# Shaping a minibinder against a thioredoxin domain protein

The target is a thioredoxin domain-containing protein from Polynucleobacter. The binding site spans its C-terminal helix and the neighbouring strands and loops.

Target sequence: MKKLLLLISLMCIFIQSGLAQNNSIKNYQKGDWKAVTKPYVGQAVVIHFWGVTCAPCAKEMPQWGKFLAQNKNAKVIFIQVDDVSPDSASKMMSSGGLAGANAYTLASPFDDALRYEIDAKWRGETPMTLLIDKNGKVIRKTGTMDFDKLKQWYLVST

Starting binder, 65 residues: MTLDELKEKYYEEFYKKVGGAPEDVKKEFESIVDNAKSIDELKIDLMELLFEMDDVFKAMKDVLN

Predicted structure:
Amino acid sequence: MKKLLLLISLMCIFIQSGLAQNNSIKNYQKGDWKAVTKPYVGQAVVIHFWGVTCAPCAKEMPQWGKFLAQNKNAKVIFIQVDDVSPDSASKMMSSGGLAGANAYTLASPFDDALRYEIDAKWRGETPMTLLIDKNGKVIRKTGTMDFDKLKQWYLVST
Amino acid sequence: MTLDELKEKYYEEFYKKVGGAPEDVKKEFESIVDNAKSIDELKIDLMELLFEMDDVFKAMKDVLN
């Protein structure tokens, strides 16, 4: 009985560790833009660039969580671009209600070549959001999002 | 509703609510509406203007829904 109770306790410890909800944020490398966006050709997608050390990004994160909770079919990709650990990015997203969201962390330098492949006019400001419609038309929003306008854009896209 | 009927509705609503807008905003609105070739294009291209102009967004959002 004592050995069986110890085995059950050890199994519970491992099960609890397996339930830690460590969402796999994917790596974004320079050159990945086409692969990341290709699945959404012909449909509307939102690409949100943010950073852990970006105070406006952190402040608005719960509003992104609320938007996705209210718009379950919305296609939003989160790309963290500051030089901070993926664990810090995952924790900030989870605290904003974005656990399990479609997310990447930058695995390449945040340099001019990376920004050019994404949007040639982007100077590296965060937050920055690209609204890409089904025909590939892009609206660039620099700074925090207006979620009423985002909702309206989403509605006209569906 | 046809594309032409929707264009007429958007013209009416814009000039009713934001007819005092600056001339460059009016010209941009008119260019978007006049050049749109589908209902989807009309609504999507207007969203770019609405992101730029809070007063135009507030005026037009109800007719876009």

On the target, the helix presents D148, K149, Q152, W153 and V156, the strands present L131, D133, K137 and I139, and a loop carries K134 and N135. The binder faces them with helices 3 and 4. Throughout, residues numbered up to 65 are the binder's, and those above 130 are the target's.

All structures and effects on binding described here come from computation rather than experiment. Each round modifies the current lead, the best design so far, and is compared with it.

## Helix 3 across the target's strands and helix

Round 1 combines D45P and E48R in helix 3 with K61M in helix 4. D45 and E48 both form salt bridges with the target's K137, E48 also rests on I139, and K61 grazes Q152. The trio is predicted to weaken binding greatly, and no reliable bound arrangement emerges. Proline may distort the helix and arginine may repel K137, but their effects cannot be separated.

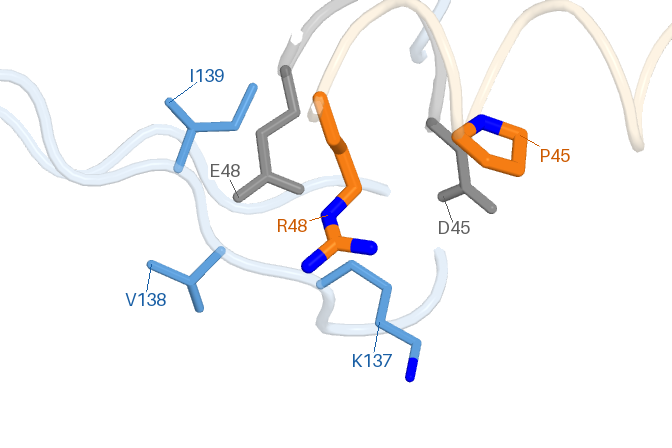
E48R and D45P near K137, V138 and I139, with old side chains in gray, new ones in orange and target residues in blue. The close-ups each come from a single predicted structure, whose polar contacts are dashed; the text counts only contacts that most of the models share.

Round 2 tries I44M, at a helix 3 position that lies against the target's D133 and K137. Predicted binding is essentially unchanged, so the starting design remains the current lead. M44 touches only D133, suggesting that the K137 contact matters little here.

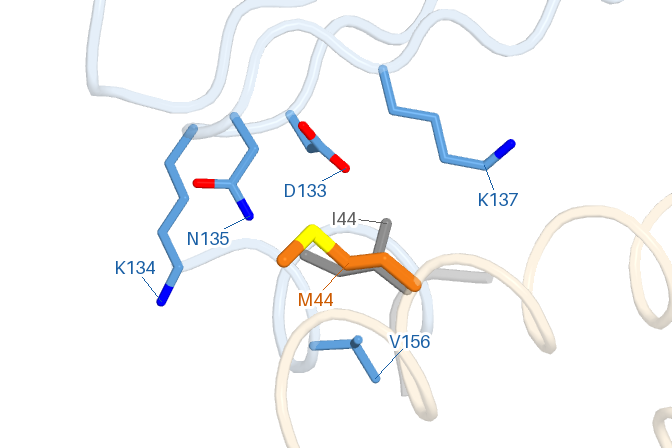
I44M beside target residues D133, K134, N135, K137 and V156.

Round 3 repeats I44M alongside L50F and F51M, further along helix 3. L50 and F51 both make backbone hydrogen bonds to K149, and F51 nestles among L131, I139, M145, K149 and W153. The combination is predicted to strengthen binding and becomes the current lead. M44 now reaches W153, V156 and S157 as well as D133 and K137. F50 has no lasting contact, while M51 keeps the hydrogen bond and touches K149 and W153. Elsewhere, D40 gains a hydrogen bond to N135, and K61 replaces L64 against Q152. A flexible methionine at 51 may let the helix settle differently, though no single change can be credited.

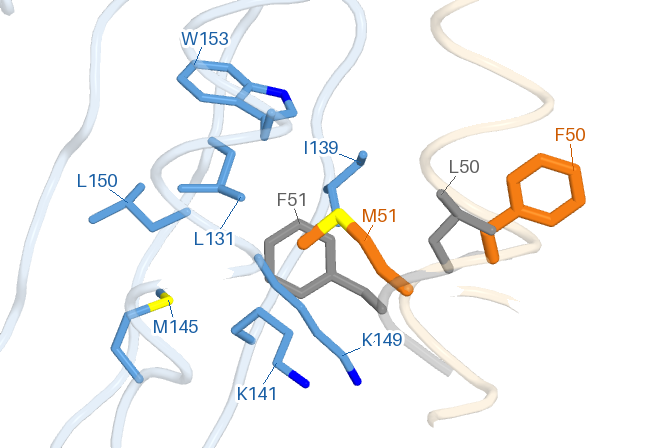
F51M and L50F with target residues including L131, I139, K149 and W153.

## Around the target's Q152 and W153

Round 4 makes N65D at the binder's C-terminus, where asparagine hydrogen-bonds to Q152. This is predicted to weaken binding sharply. D65 only brushes Q152 and L155, although M51 gains contact with L131. Losing the amide's hydrogen-bond donor may matter, as may adding negative charge beside the terminal carboxylate.

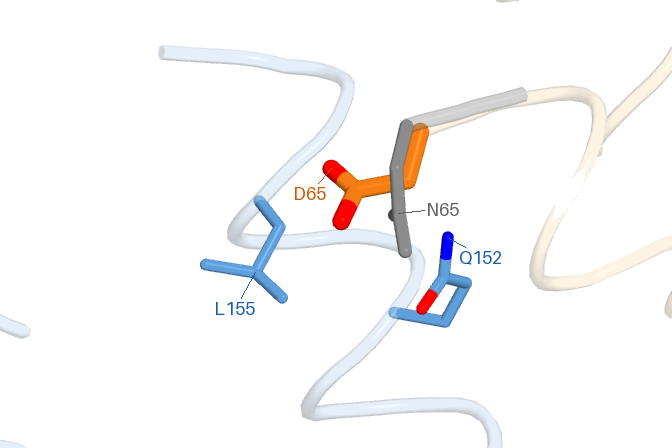
N65D next to target residues Q152 and L155.

Round 5 brings D40E, K43N and M47W to helix 3. D40 pairs with K134 and hydrogen-bonds to N135, K43 skims V156, and M47 lies against Q152, W153 and V156. Together they are predicted to weaken binding greatly. E40 and W47 keep the same partners, while N43 has none. M44 loses K137 and W153, and F57 loses D148, despite new contacts at 50 and 51. The bulky tryptophan may shift the binder, but it is not tested alone.

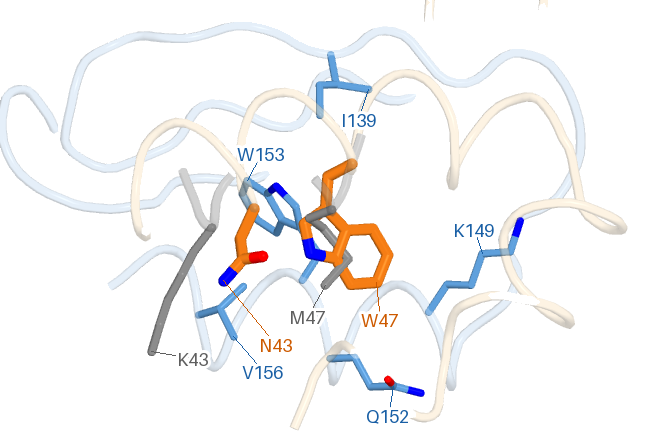
M47W and K43N with target residues including Q152, W153 and V156.

Round 6 changes only that methionine on Q152, W153 and V156, with M47K. Binding is predicted to weaken severely, and the binder cannot be placed with confidence. A likely reason is the cost of partly burying a charge against tryptophan and valine.

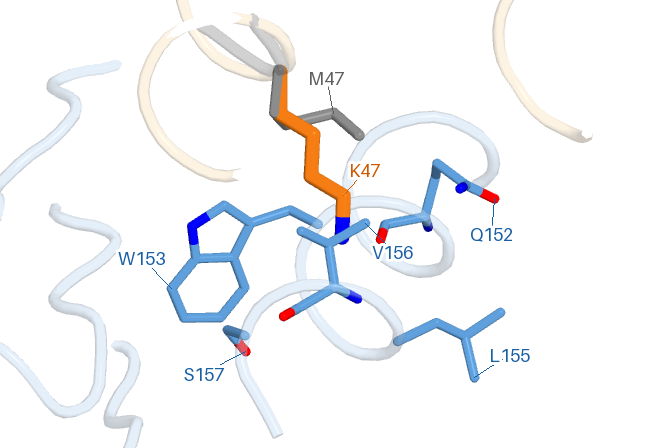
M47K, laid onto the earlier design's pose, near target residues Q152, W153 and V156.

Round 7 tests F50M, replacing a helix 3 ring that has no persistent target contact. The change is predicted to strengthen binding and is carried forward. M50 restores the backbone hydrogen bond to K149, and L64 picks up V156 as M47 loses it. Since the bond involves the backbone, methionine probably helps indirectly, perhaps by letting the helix sit better than the ring does.

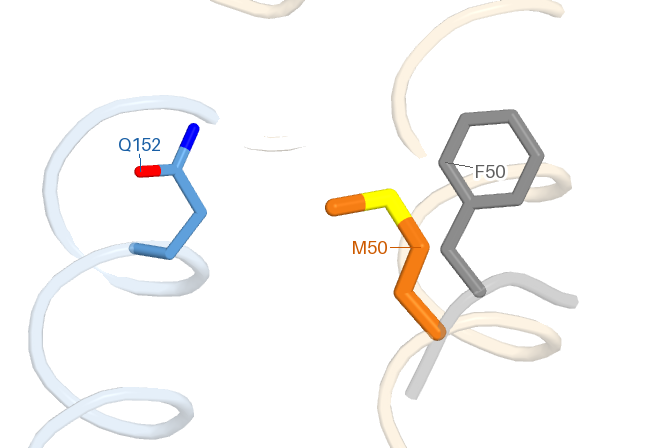
F50M near target residue Q152.

Round 8 applies M44G, removing a side chain that touches D133, K137, W153, V156 and S157. Predicted binding stays about level, and the current lead keeps M44. G44 merely grazes K137, while M51 gains I139. Methionine's many contacts at 44 apparently add little net benefit, a reminder that touching the target need not mean holding it.

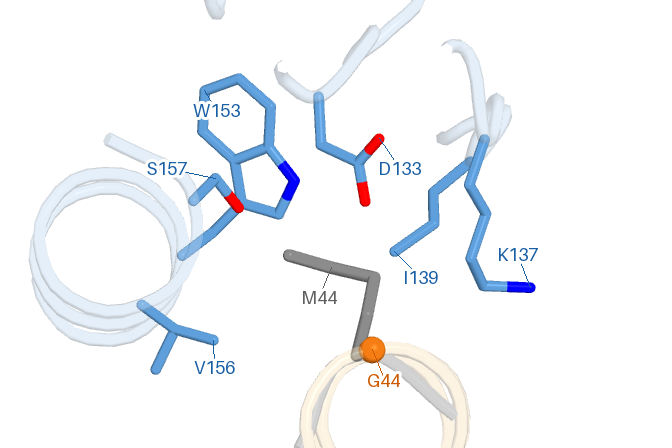
M44G among target residues including D133, K137, W153, V156 and S157.

## Helix 4 and its neighbours along the target's helix

Round 9 pairs K61R with L64F in helix 4. K61 leans on Q152 and makes a backbone hydrogen bond to it, and L64 touches V156. The pair is predicted to weaken binding greatly, leaving no trustworthy model of the complex. Both replacements are larger, so either might crowd the target's helix.

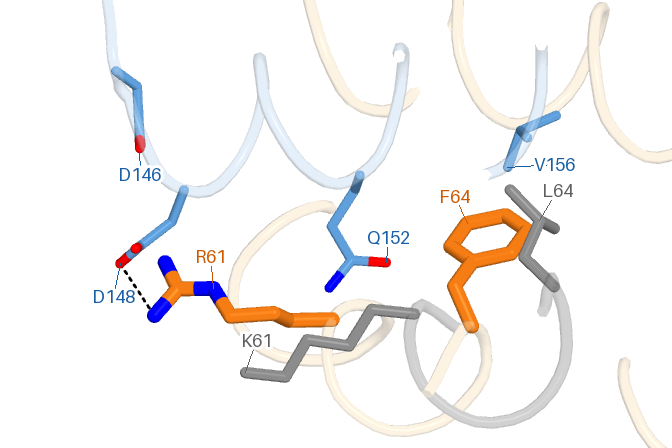
L64F and K61R with target residues D146, D148, Q152 and V156.

Round 10 introduces N65W. In the current lead, the terminal asparagine only skirts Q152, L155 and V156. A large weakening of binding is predicted. W65 settles on V156, while M44 and L64 both lose it. The ring may displace those neighbours, but given the tolerance of M44G, the contacts explain this only partly.

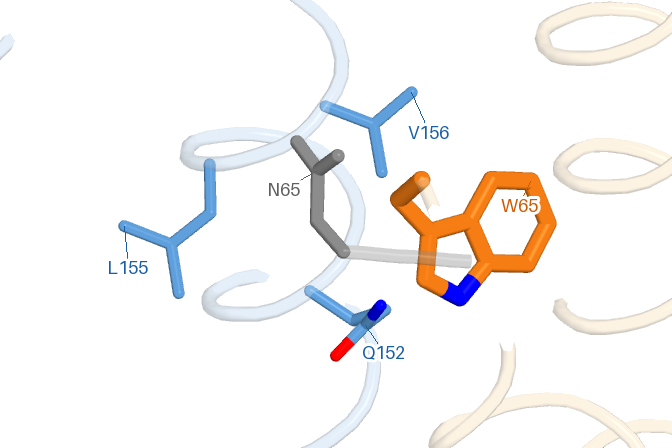
N65W beside target residues Q152, L155 and V156.

Round 11 combines M50Q and L64M, at the positions that hydrogen-bond to K149 through the backbone and rest on V156, respectively. These changes are predicted to weaken binding severely. No dependable pose is available to explain why. Position 50 may prefer a nonpolar side chain, though the glutamine is not isolated.

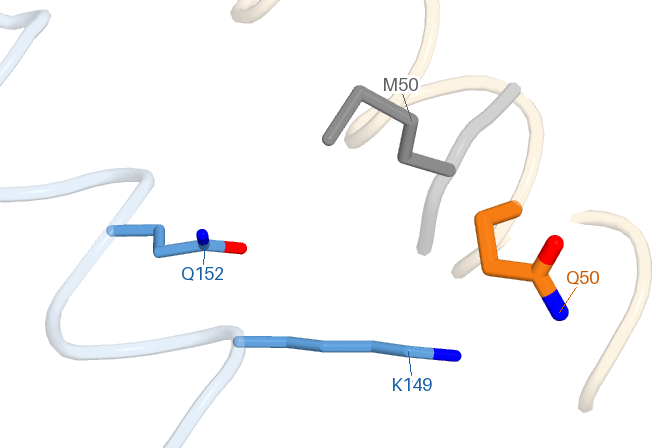
M50Q near target residues K149 and Q152.

Round 12 makes K43Q, F57W and N65H. F57, in helix 4, lies across D148, K149 and Q152, whereas K43 and N65 touch the target's helix only lightly. The set is predicted to weaken binding. W57 keeps the same partners, Q43 and H65 remain peripheral, and D54 no longer sits near the like-charged D146. These contacts do not account for the loss.

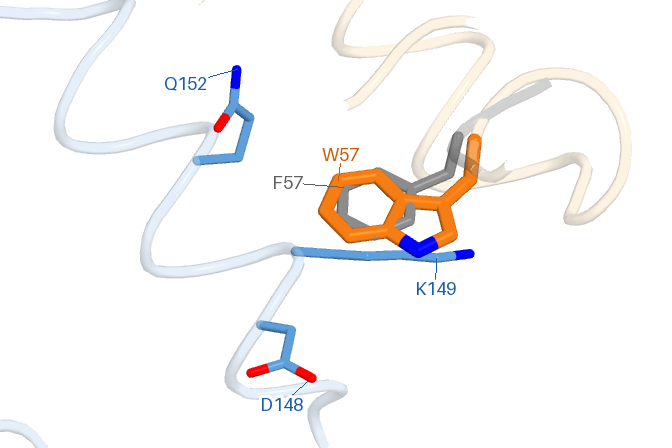
F57W against target residues D148, K149 and Q152.

## The strand and loop from D133 to I139

Round 13 tries E48N, replacing the helix 3 glutamate that pairs with K137 and rests on I139. This single change is predicted to weaken binding greatly. N48 keeps I139 and hydrogen-bonds to D133 and W153, but the salt bridge disappears, as do M44's contact with K137 and M51's hydrogen bond to K149. The neutral hydrogen bonds, even with some new packing nearby, seem a poor substitute for a long acidic side chain reaching the lysine.

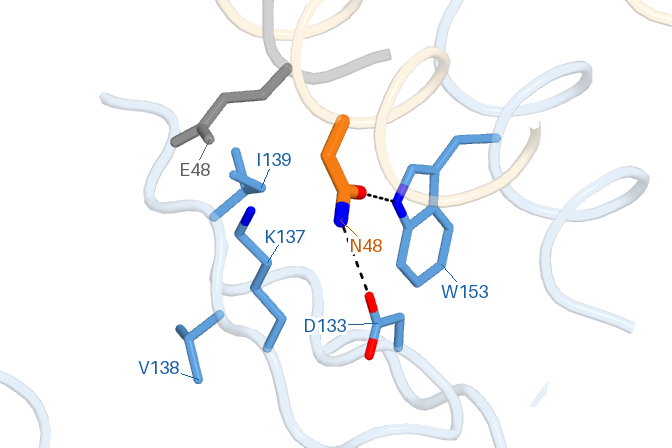
E48N with target residues including D133, K137, I139 and W153.

Round 14 joins K27E, M44Y and D45E. K27, in helix 2, has no regular target contact, M44 spans the target's strands and helix, and D45 pairs with K137. Binding is predicted to weaken sharply. Y44 lies on K137 and I139 and hydrogen-bonds to the backbone of V138, while neither E27 nor E45 holds a contact. D40 and E48 lose their salt bridges too. Disrupting these charge pairs plausibly explains the result, whichever change causes it.

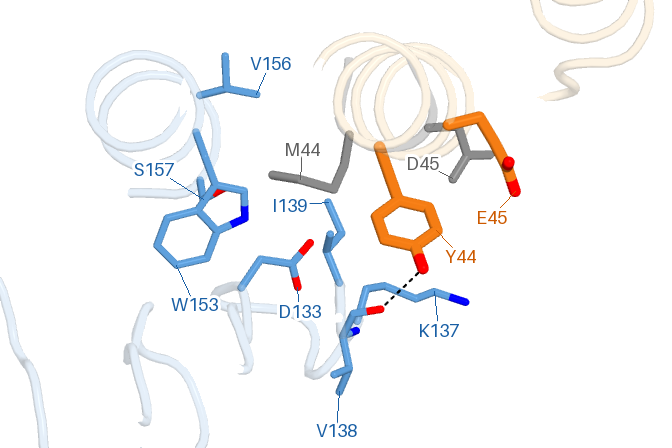
M44Y and D45E with target residues including D133, K137, V138 and I139.

## The flanks and the patch around K149

Round 15 combines D40Y and L64M. D40 has a salt bridge to K134 and a hydrogen bond to N135, and L64 sits against V156. The pair is predicted to strengthen binding, and both changes enter the current lead. Y40 hydrogen-bonds to D133 and lies against D133 and K134, while M64 only brushes Q152 and V156. M51 gains I139, and K61 loses its hydrogen bond to Q152. Tyrosine may suit this edge by offering both a broad ring and a polar tip, but its share of the gain is unknown.

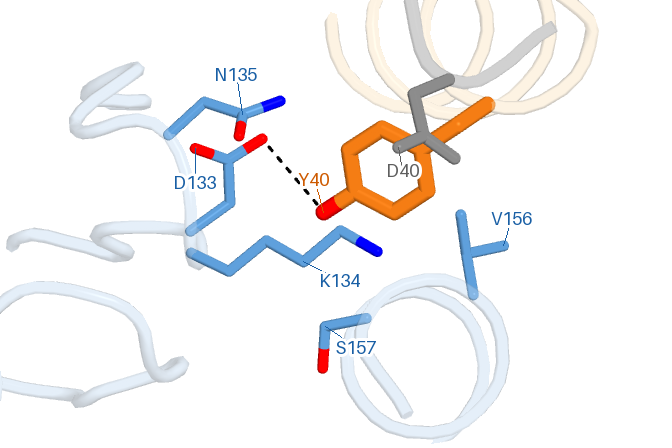
D40Y beside target residues including D133, K134 and N135.

Round 16 tests K43L with F57R. K43 just reaches V156, and F57 covers D148, K149 and Q152. The changes are predicted to weaken binding greatly, with no convincing docked structure. Arginine may lose the ring's packing and repel K149, although K43L could also contribute.

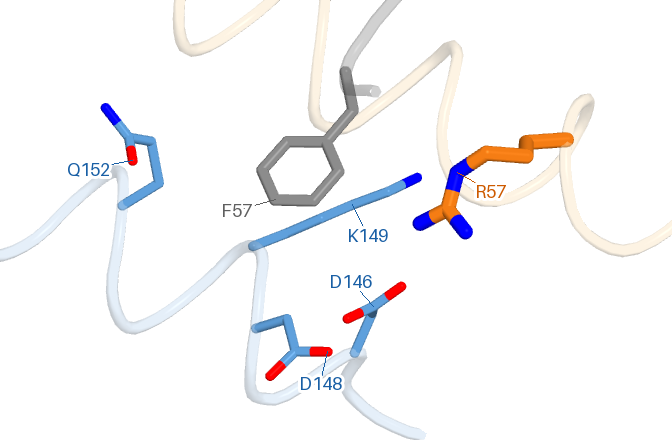
F57R, overlaid on the earlier design's pose, near target residues D146, D148, K149 and Q152.

Round 17 makes Y40S and M51Q. Y40 engages D133 and K134, and M51 touches L131, I139 and K149, with a backbone hydrogen bond to that lysine. Binding is predicted to weaken severely, and the binder's placement becomes uncertain. Serine probably lacks the reach of aspartate or tyrosine, and glutamine would bring a polar amide to a hydrophobic patch. Either could be responsible.

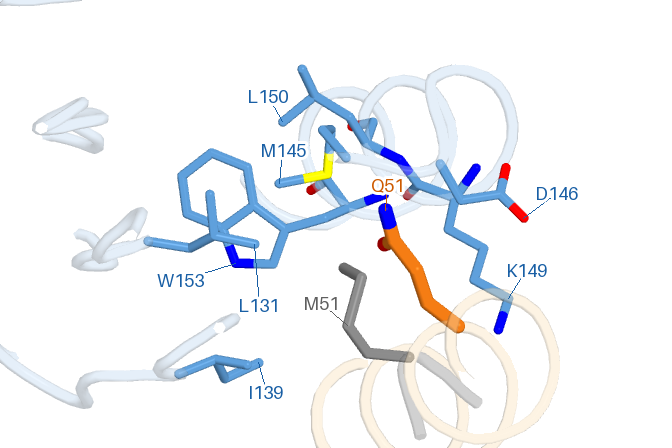
M51Q, set onto the earlier design's pose, among target residues including L131, I139, K149 and W153.

## What this target wants from a binder

The best design overall comes from round 15 and carries D40Y, I44M, L50M, F51M and L64M. It is predicted to bind far more strongly than the start, with a confidently modelled interface.

Final sequence: MTLDELKEKYYEEFYKKVGGAPEDVKKEFESIVDNAKSIYELKMDLMELMMEMDDVFKAMKDVMN

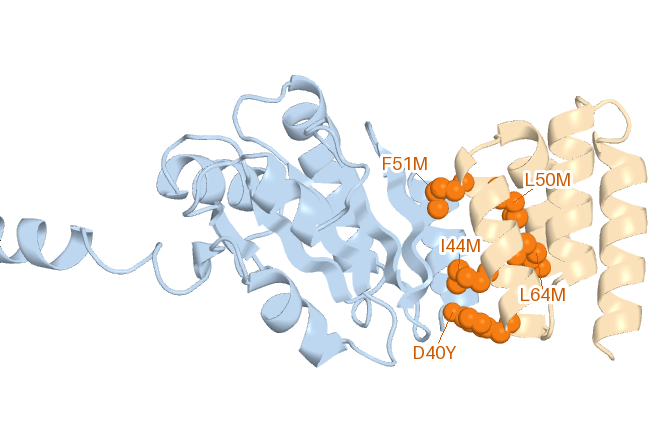
The whole final complex, with the target in pale blue, the binder in pale orange and side chains that differ from the start as orange spheres.

The predictions favor a nonpolar centre, with methionine at binder position 47 against the target's Q152 and W153, methionine at 51 against L131 and I139, and phenylalanine at 57 across D148, K149 and Q152. At 50, they prefer methionine to phenylalanine. Around this centre, they favor acids facing the target's lysines: E48 and D45 meet K137, and D54, which is never varied, meets K149. Tyrosine at 40 and a small, neutral asparagine at 65 suit the edges. Single changes support the choices at 47, 48, 50 and 65, while those at 40, 45, 51 and 57 rest on combinations. Position 44 tolerates even glycine, despite methionine's broad contact there.

The predictions argue against lysine at 47, losing the acid at 48, and aspartate or tryptophan at 65. Less certainly, because the changes come in groups, they also disfavor glutamine at 50 or 51, serine at 40, proline at 45, arginine at 57, and bulkier side chains at 44, 47, 57, 61 or 64.